# Tuning an antibody against a gramicidin synthase carrier domain

The surface this antibody covers is mostly helical, with exposed phenylalanine, leucine and methionine side chains among charged ones. It belongs to the carrier domain of linear gramicidin synthase subunit C from Brevibacillus parabrevis.

Target: APRTPTEEMVANIWAQLLSVEKIGVHDDFFERGGHSLLATQAISRLRQAFGVELPLRMLFDHPTTAAISTQIASLL

Starting antibody Fv: VH: QVQLVQSGAEVKKPGASVKVSCKASGYTFTDYFMNWVRQAPGQGLEWMGDIFPEIGETQYDKKFQGRVTMTRDTSISTAYMELSRLRSDDTAVYYCAREEDYNPKQFGLGVWGQGTTVTVSS VL: DIQMTQSPSFLSASVGDRVTITCRASQGISKRLAWYQQKPEKAPKRLIYAADNLESGVPSRFSGSGSGTEFTLTISSLQPEDFATYYCQQRASLLSTFGQGTKLEIK

HC and LC mark the antibody's heavy and light chains, each numbered sequentially. Every structure and every verdict on binding here comes from computation, with nothing measured.

## Design 1

HC Q106 has no lasting target contact, while LC R91 rests against the similarly charged target R57. How would binding shift with HC Q106L and LC R91N?

Result: It would likely weaken sharply. No reliable binding pose emerges, so contacts cannot explain the loss.

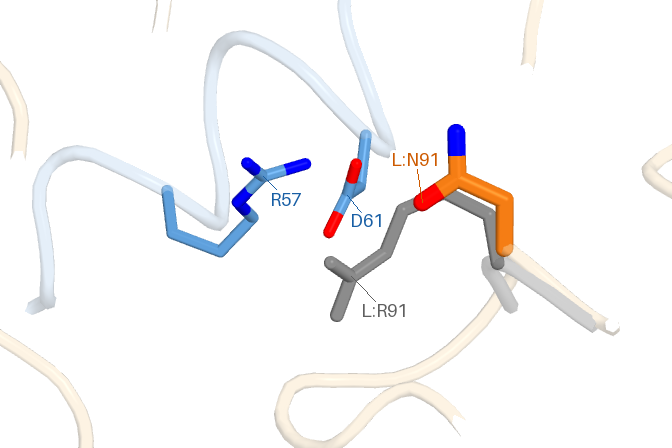
LC R91N near target R57 and D61, with the old side chain gray, the new one orange and target residues blue. Here and below, any dashes link polar atoms that lie close in one sampled model; the discussion ignores those that don't recur across predictions.

## Design 2

HC E57 forms a salt bridge with target R47 and hydrogen-bonds to the target L56 backbone. HC N103 bonds to the target F30 backbone. Does HC E57W/N103I damage the interface?

Result: Yes, binding likely suffers badly. The antibody finds no convincing placement, perhaps because neither new side chain can reproduce those polar contacts.

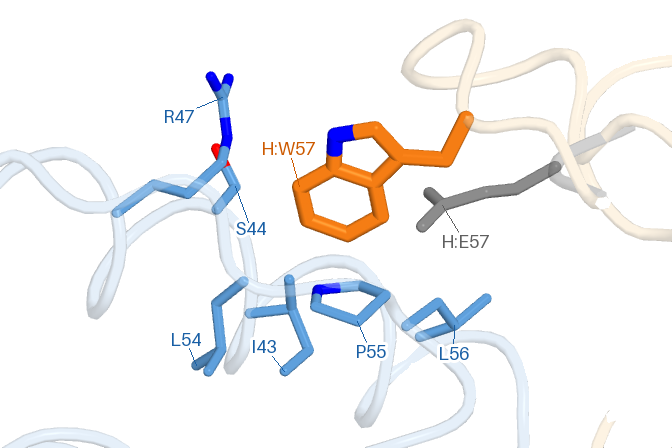
HC E57W beside target R47, P55 and L56.

## Design 3

HC D50 and E57 pair with target R57 and R47 respectively, and LC L94 lies against target P55, R57 and M58. Would swapping to HC D50E/E57H with LC L94Q improve our hit?

Result: No, a large predicted setback. The pose is uncertain; losing an acid and a hydrophobic contact together may be responsible.

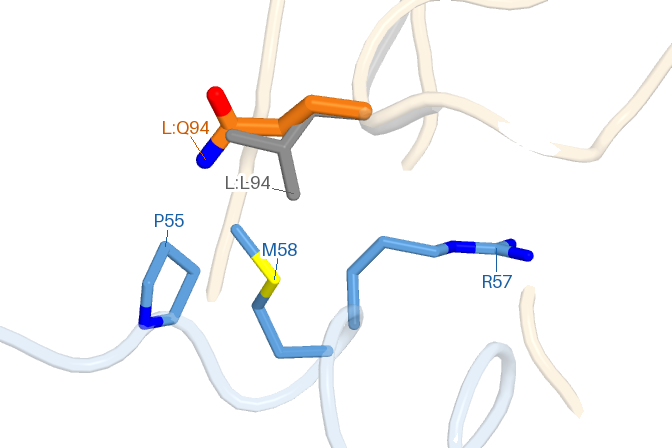
LC L94Q with target P55, R57 and M58.

## Design 4

HC D31 grazes target S36, HC Y102 contacts target F30 and F60, and HC N103 bonds to target F30. Does HC D31L/Y102V/N103V make this a weaker binder?

Result: No, a stronger one in prediction, and it becomes the current lead. HC L31 meets target S36 and adds a backbone hydrogen bond to it. HC V102 keeps both phenylalanine contacts, and HC V103 touches target F30 and E31. Compact hydrophobic residues plausibly suit this aromatic patch, though no single mutation can claim the gain.

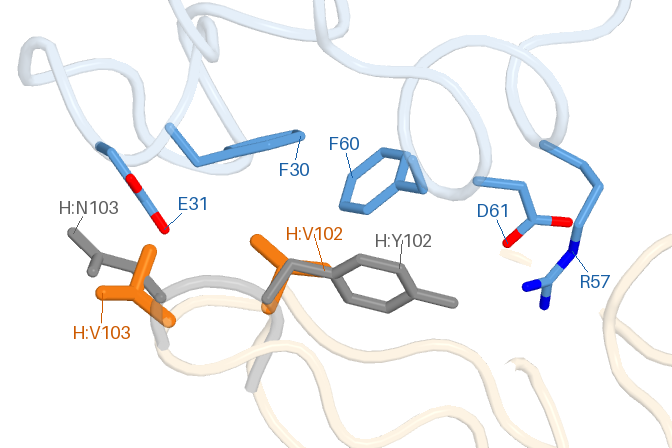
HC Y102V/N103V near target F30, E31 and F60.

## Design 5

In the current lead, LC R91 touches target R57 and pairs with target D61, while LC L94 covers target P55, R57 and M58. What's the likely effect of LC R91K/L94S?

Result: Likely a loss in binding. The lysine loses the salt bridge yet stays near the positive target R57, and the serine reaches only that arginine. Either change could account for the drop.

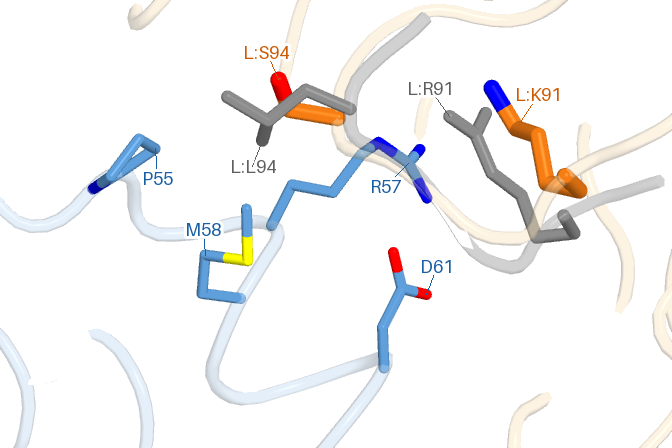
LC R91K/L94S with target P55, R57, M58 and D61.

## Design 6

HC F33 sits against target R57 and F60, HC E54 against target L37, and HC V103 against target F30 and E31. How would binding shift with HC F33Y/E54D/V103I?

Result: It would probably weaken greatly. Despite the conservative substitutions, no dependable pose remains, which may reflect a tight fit.

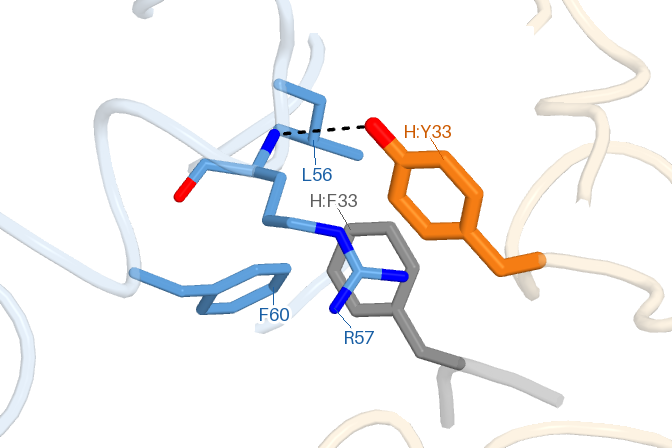
HC F33Y beside target L56, R57 and F60.

## Design 7

HC D101, P104 and Q106 lack stable target contacts, and LC R91 touches target R57 and D61. Does HC D101I/P104G/Q106L with LC R91N damage the interface?

Result: No, it likely benefits binding, and this becomes the current lead. HC I101 and L106 both reach target F60, and the leucine also meets target R57. LC N91 and S93 make backbone hydrogen bonds to that arginine, although HC V102 leaves target F30.

More hydrophobic cover and less charge repulsion are plausible reasons. HC Q106L with LC R91N fares badly in design 1, so the pair's value apparently depends on the surrounding sequence.

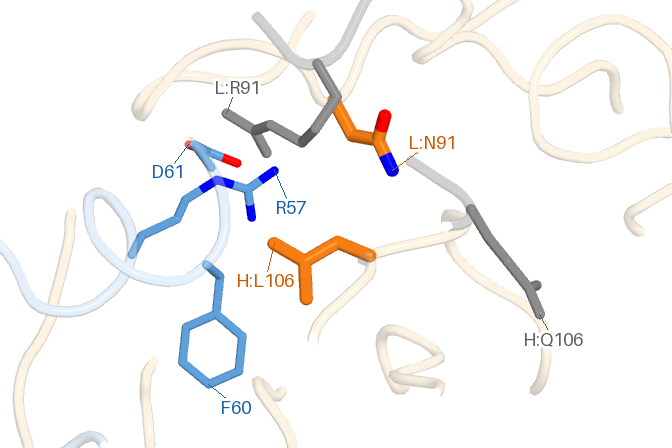
LC R91N and HC Q106L around target R57, F60 and D61.

## Design 8

HC L31 contacts target S36 and L37, and HC E99 pairs with target R57. LC A92 skims that arginine, while LC L94 presses against it. Would adopting HC L31H/E99Y with LC A92N/L94D improve the current lead?

Result: No, a major setback is predicted. No clear pose forms, possibly because aspartate is poorly suited to the nonpolar target P55 and M58.

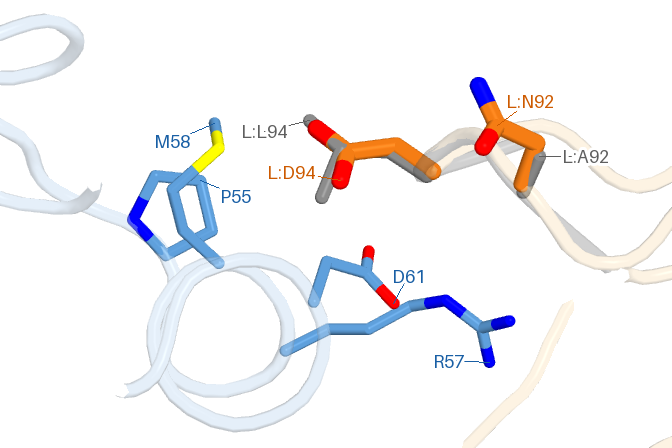
LC A92N/L94D near target P55, R57, M58 and D61.

## Design 9

HC F52 and I55 both lie against target T40 and L56, and LC N91 bonds to target R57. Does HC F52L/I55L with LC N91Q make a weaker binder?

Result: Yes, far weaker as modelled. The antibody docks differently, with HC L52 at target S44 and LC Q91 bonding to target Q16. The replaced side chains may together help set its orientation.

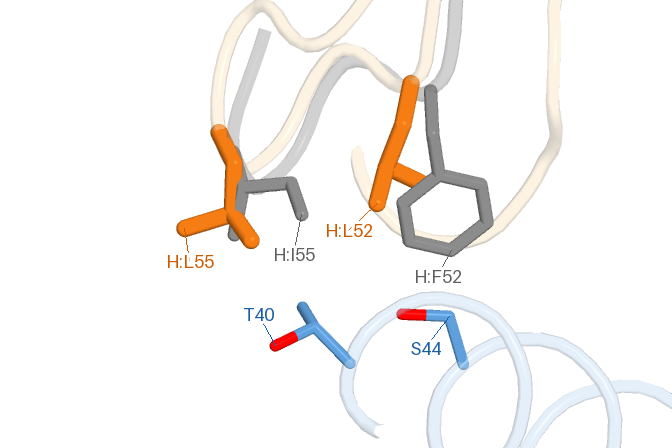
HC F52L/I55L with target T40 and S44.

## Design 10

HC L106 covers target R57 and F60, LC A92 skims target R57 and D61, and LC S93 bonds to the arginine. What's the likely effect of HC L106V with LC A92T/S93D?

Result: Likely a heavy loss. The valine makes no lasting contact, perhaps being too short, and both LC backbone bonds to target R57 disappear.

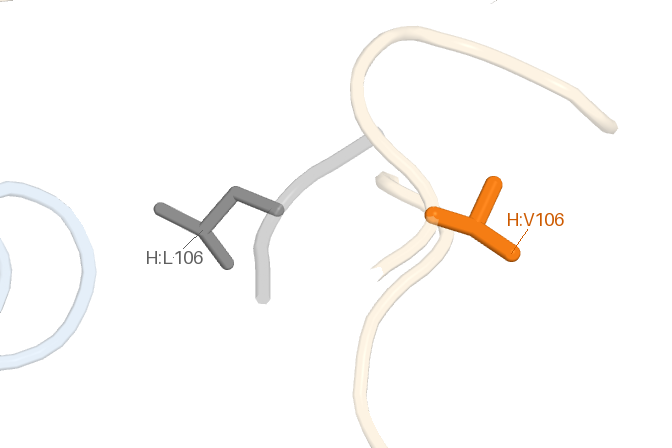
Close-up of HC L106V, with no target residues drawn.

## Design 11

HC F107 has no regular target contact, whereas LC R32 holds target D61 through a salt bridge and a hydrogen bond. How would binding shift with HC F107L and LC R32K?

Result: It would probably strengthen, making this the current lead. HC L107 still has no regular contact, LC K32 only brushes target D61, and HC E99 loses its salt bridge to target R57. The contacts do not explain this gain.

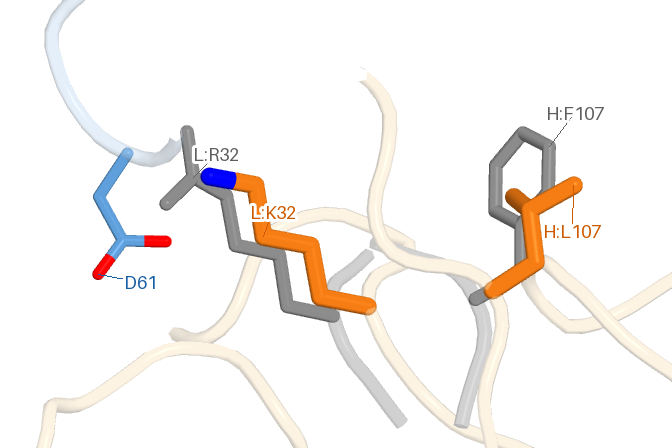
LC R32K and HC F107L, shown with target D61.

## Design 12

HC F33 contacts target L56, R57 and F60, and HC E57 pairs with target R47. LC A92 and L94 sit by target R57. Does HC F33V/E57Y with LC A92W/L94V harm the interface?

Result: Yes, binding likely suffers severely. There is no trustworthy pose, plausibly because two packing residues shrink while an acid is removed.

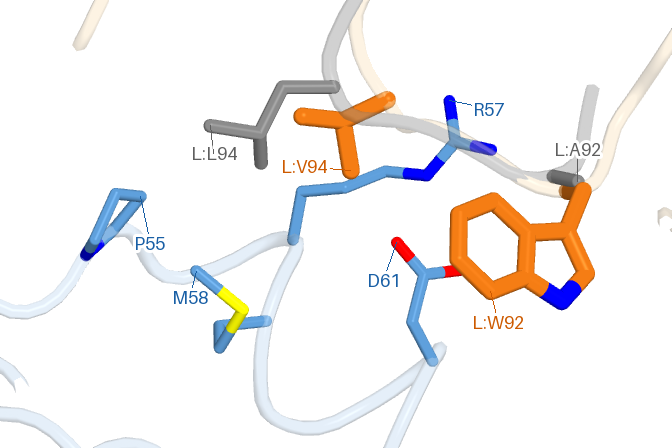
LC A92W/L94V beside target P55, R57, M58 and D61.

## Design 13

HC E54 touches target L37, while HC V103, G104 and L106 line the patch around target F30 and F60. Would switching to HC E54G/V103N/G104P/L106F improve our hit?

Result: No, a large setback is expected. The proline meets target F30, but the other three new residues lose contact, and both LC backbone bonds to target R57 vanish. A reshaped HC loop could be the cause.

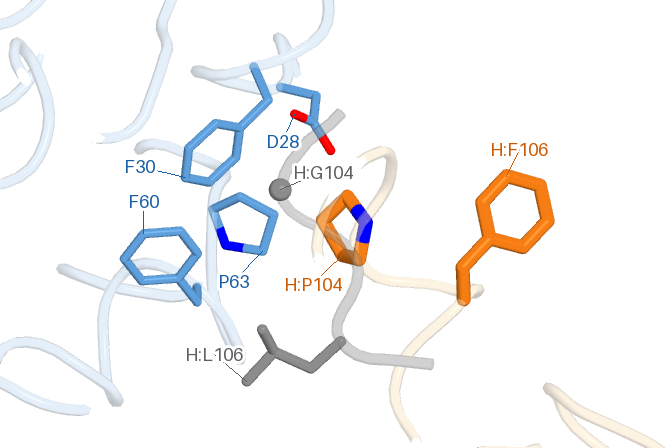
HC G104P/L106F near target D28, F30, F60 and P63.

## Design 14

HC F33 rests on target L56, R57 and F60, HC E54 touches target L37, and HC E57 pairs with target R47. Does HC F33Y/E54S/E57Y weaken the binder?

Result: Yes, it is predicted to be much weaker, with no settled pose. HC F33Y and E57Y each recur from earlier setbacks, but neither is tested alone.

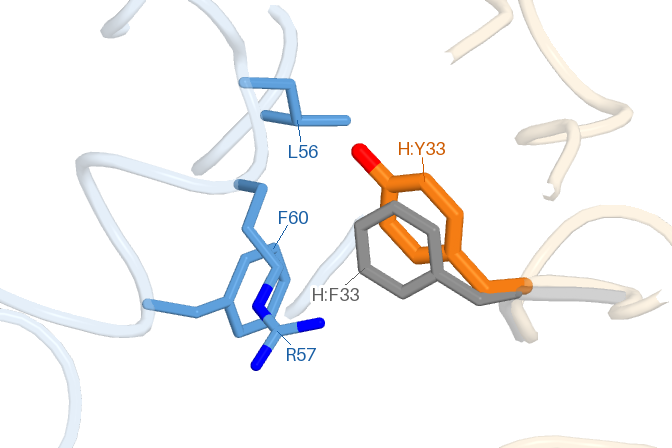
HC F33Y with target L56, R57 and F60.

## Design 15

HC E54 contacts target L37, HC I55 contacts target T40 and L56, and HC Q59 grazes target P55. What's the likely effect of HC E54L/I55L/Q59I?

Result: Likely no real change, so the current lead stays. Both leucines meet target T40, and HC I59 brushes target R57. Tolerance of HC I55L here suggests that the other mutations matter more in design 9.

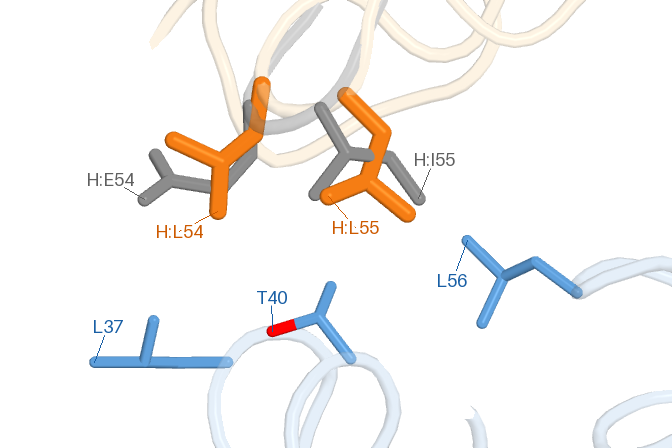
HC E54L/I55L beside target L37, T40 and L56.

## Design 16

HC E54 touches target L37, and LC N91 and S93 make backbone bonds to target R57. How would binding shift with HC E54M and LC N91Y/S93W?

Result: It would likely weaken. The methionine reaches target L37 and T40 and the tyrosine keeps its bond, but the tryptophan loses its own. HC L31 and V103 also shed some packing. These losses may outweigh the restored salt bridge between HC E99 and target R57.

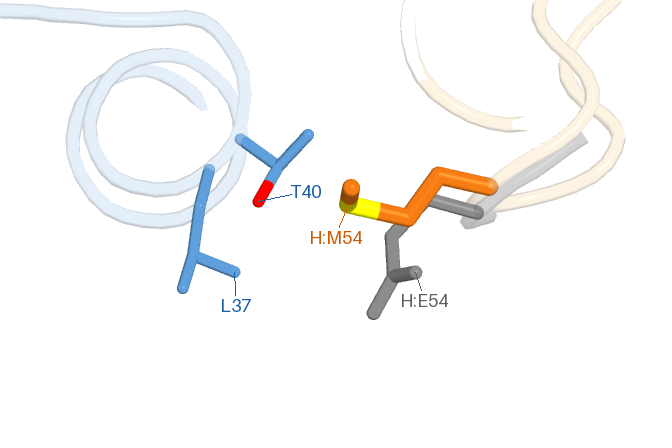
HC E54M near target L37 and T40.

## Design 17

HC I55 and E57 contact target L56, with the glutamate also holding target R47. HC L106 and LC L94 both meet target R57. Does HC I55S/E57D/L106D with LC L94V damage the interface?

Result: Yes, binding likely suffers greatly. No credible pose appears. Reduced hydrophobic surface and a shorter acid are possible causes.

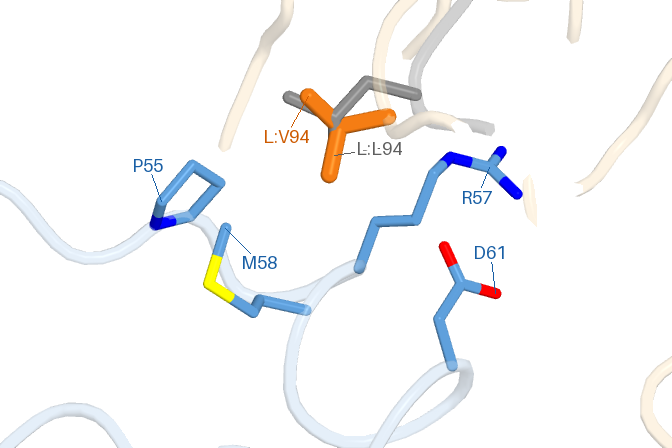
LC L94V with target P55, R57, M58 and D61.

## What this target wants

The best overall is design 11, predicted to bind far better than the start. It carries HC D31L/D101I/Y102V/N103V/P104G/Q106L/F107L and LC R32K/R91N.

Final sequence: VH: QVQLVQSGAEVKKPGASVKVSCKASGYTFTLYFMNWVRQAPGQGLEWMGDIFPEIGETQYDKKFQGRVTMTRDTSISTAYMELSRLRSDDTAVYYCAREEIVVGKLLGLGVWGQGTTVTVSS VL: DIQMTQSPSFLSASVGDRVTITCRASQGISKKLAWYQQKPEKAPKRLIYAADNLESGVPSRFSGSGSGTEFTLTISSLQPEDFATYYCQQNASLLSTFGQGTKLEIK

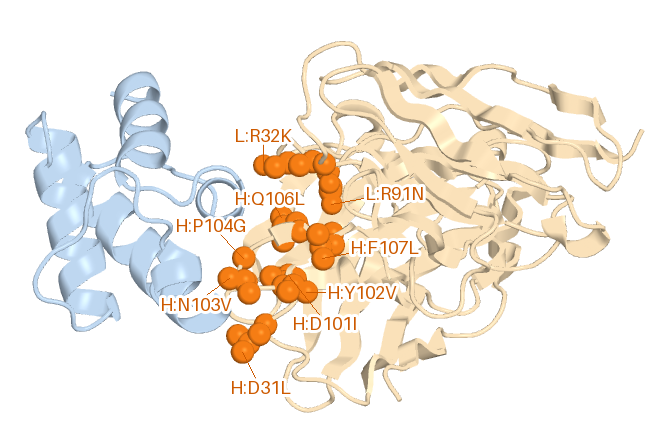
The final complex, with the target pale blue, the binder pale orange and side chains that differ from the start as orange spheres.

Because mutations always come in groups, preferences at single positions are inferences. The predictions favor aliphatic side chains at HC 101, 103 and 106 over target F30 and F60, and leucine at HC 31 against target S36 and L37. HC F33, F52 and I55 supply hydrophobic cover for target L56.

Around target R57, the favored arrangement combines packing from HC F33, HC L106 and LC L94 with backbone bonds involving the small, neutral LC N91 and S93. Salt bridges persist from HC E57 to target R47 and from HC K105 to target D28, while those from HC E99 and LC R32 appear dispensable.

The predictions argue against replacing HC F33, HC E57, HC L106 or LC L94, and against acidic or bulky residues at LC 93. Every design making such a change has weaker computed binding.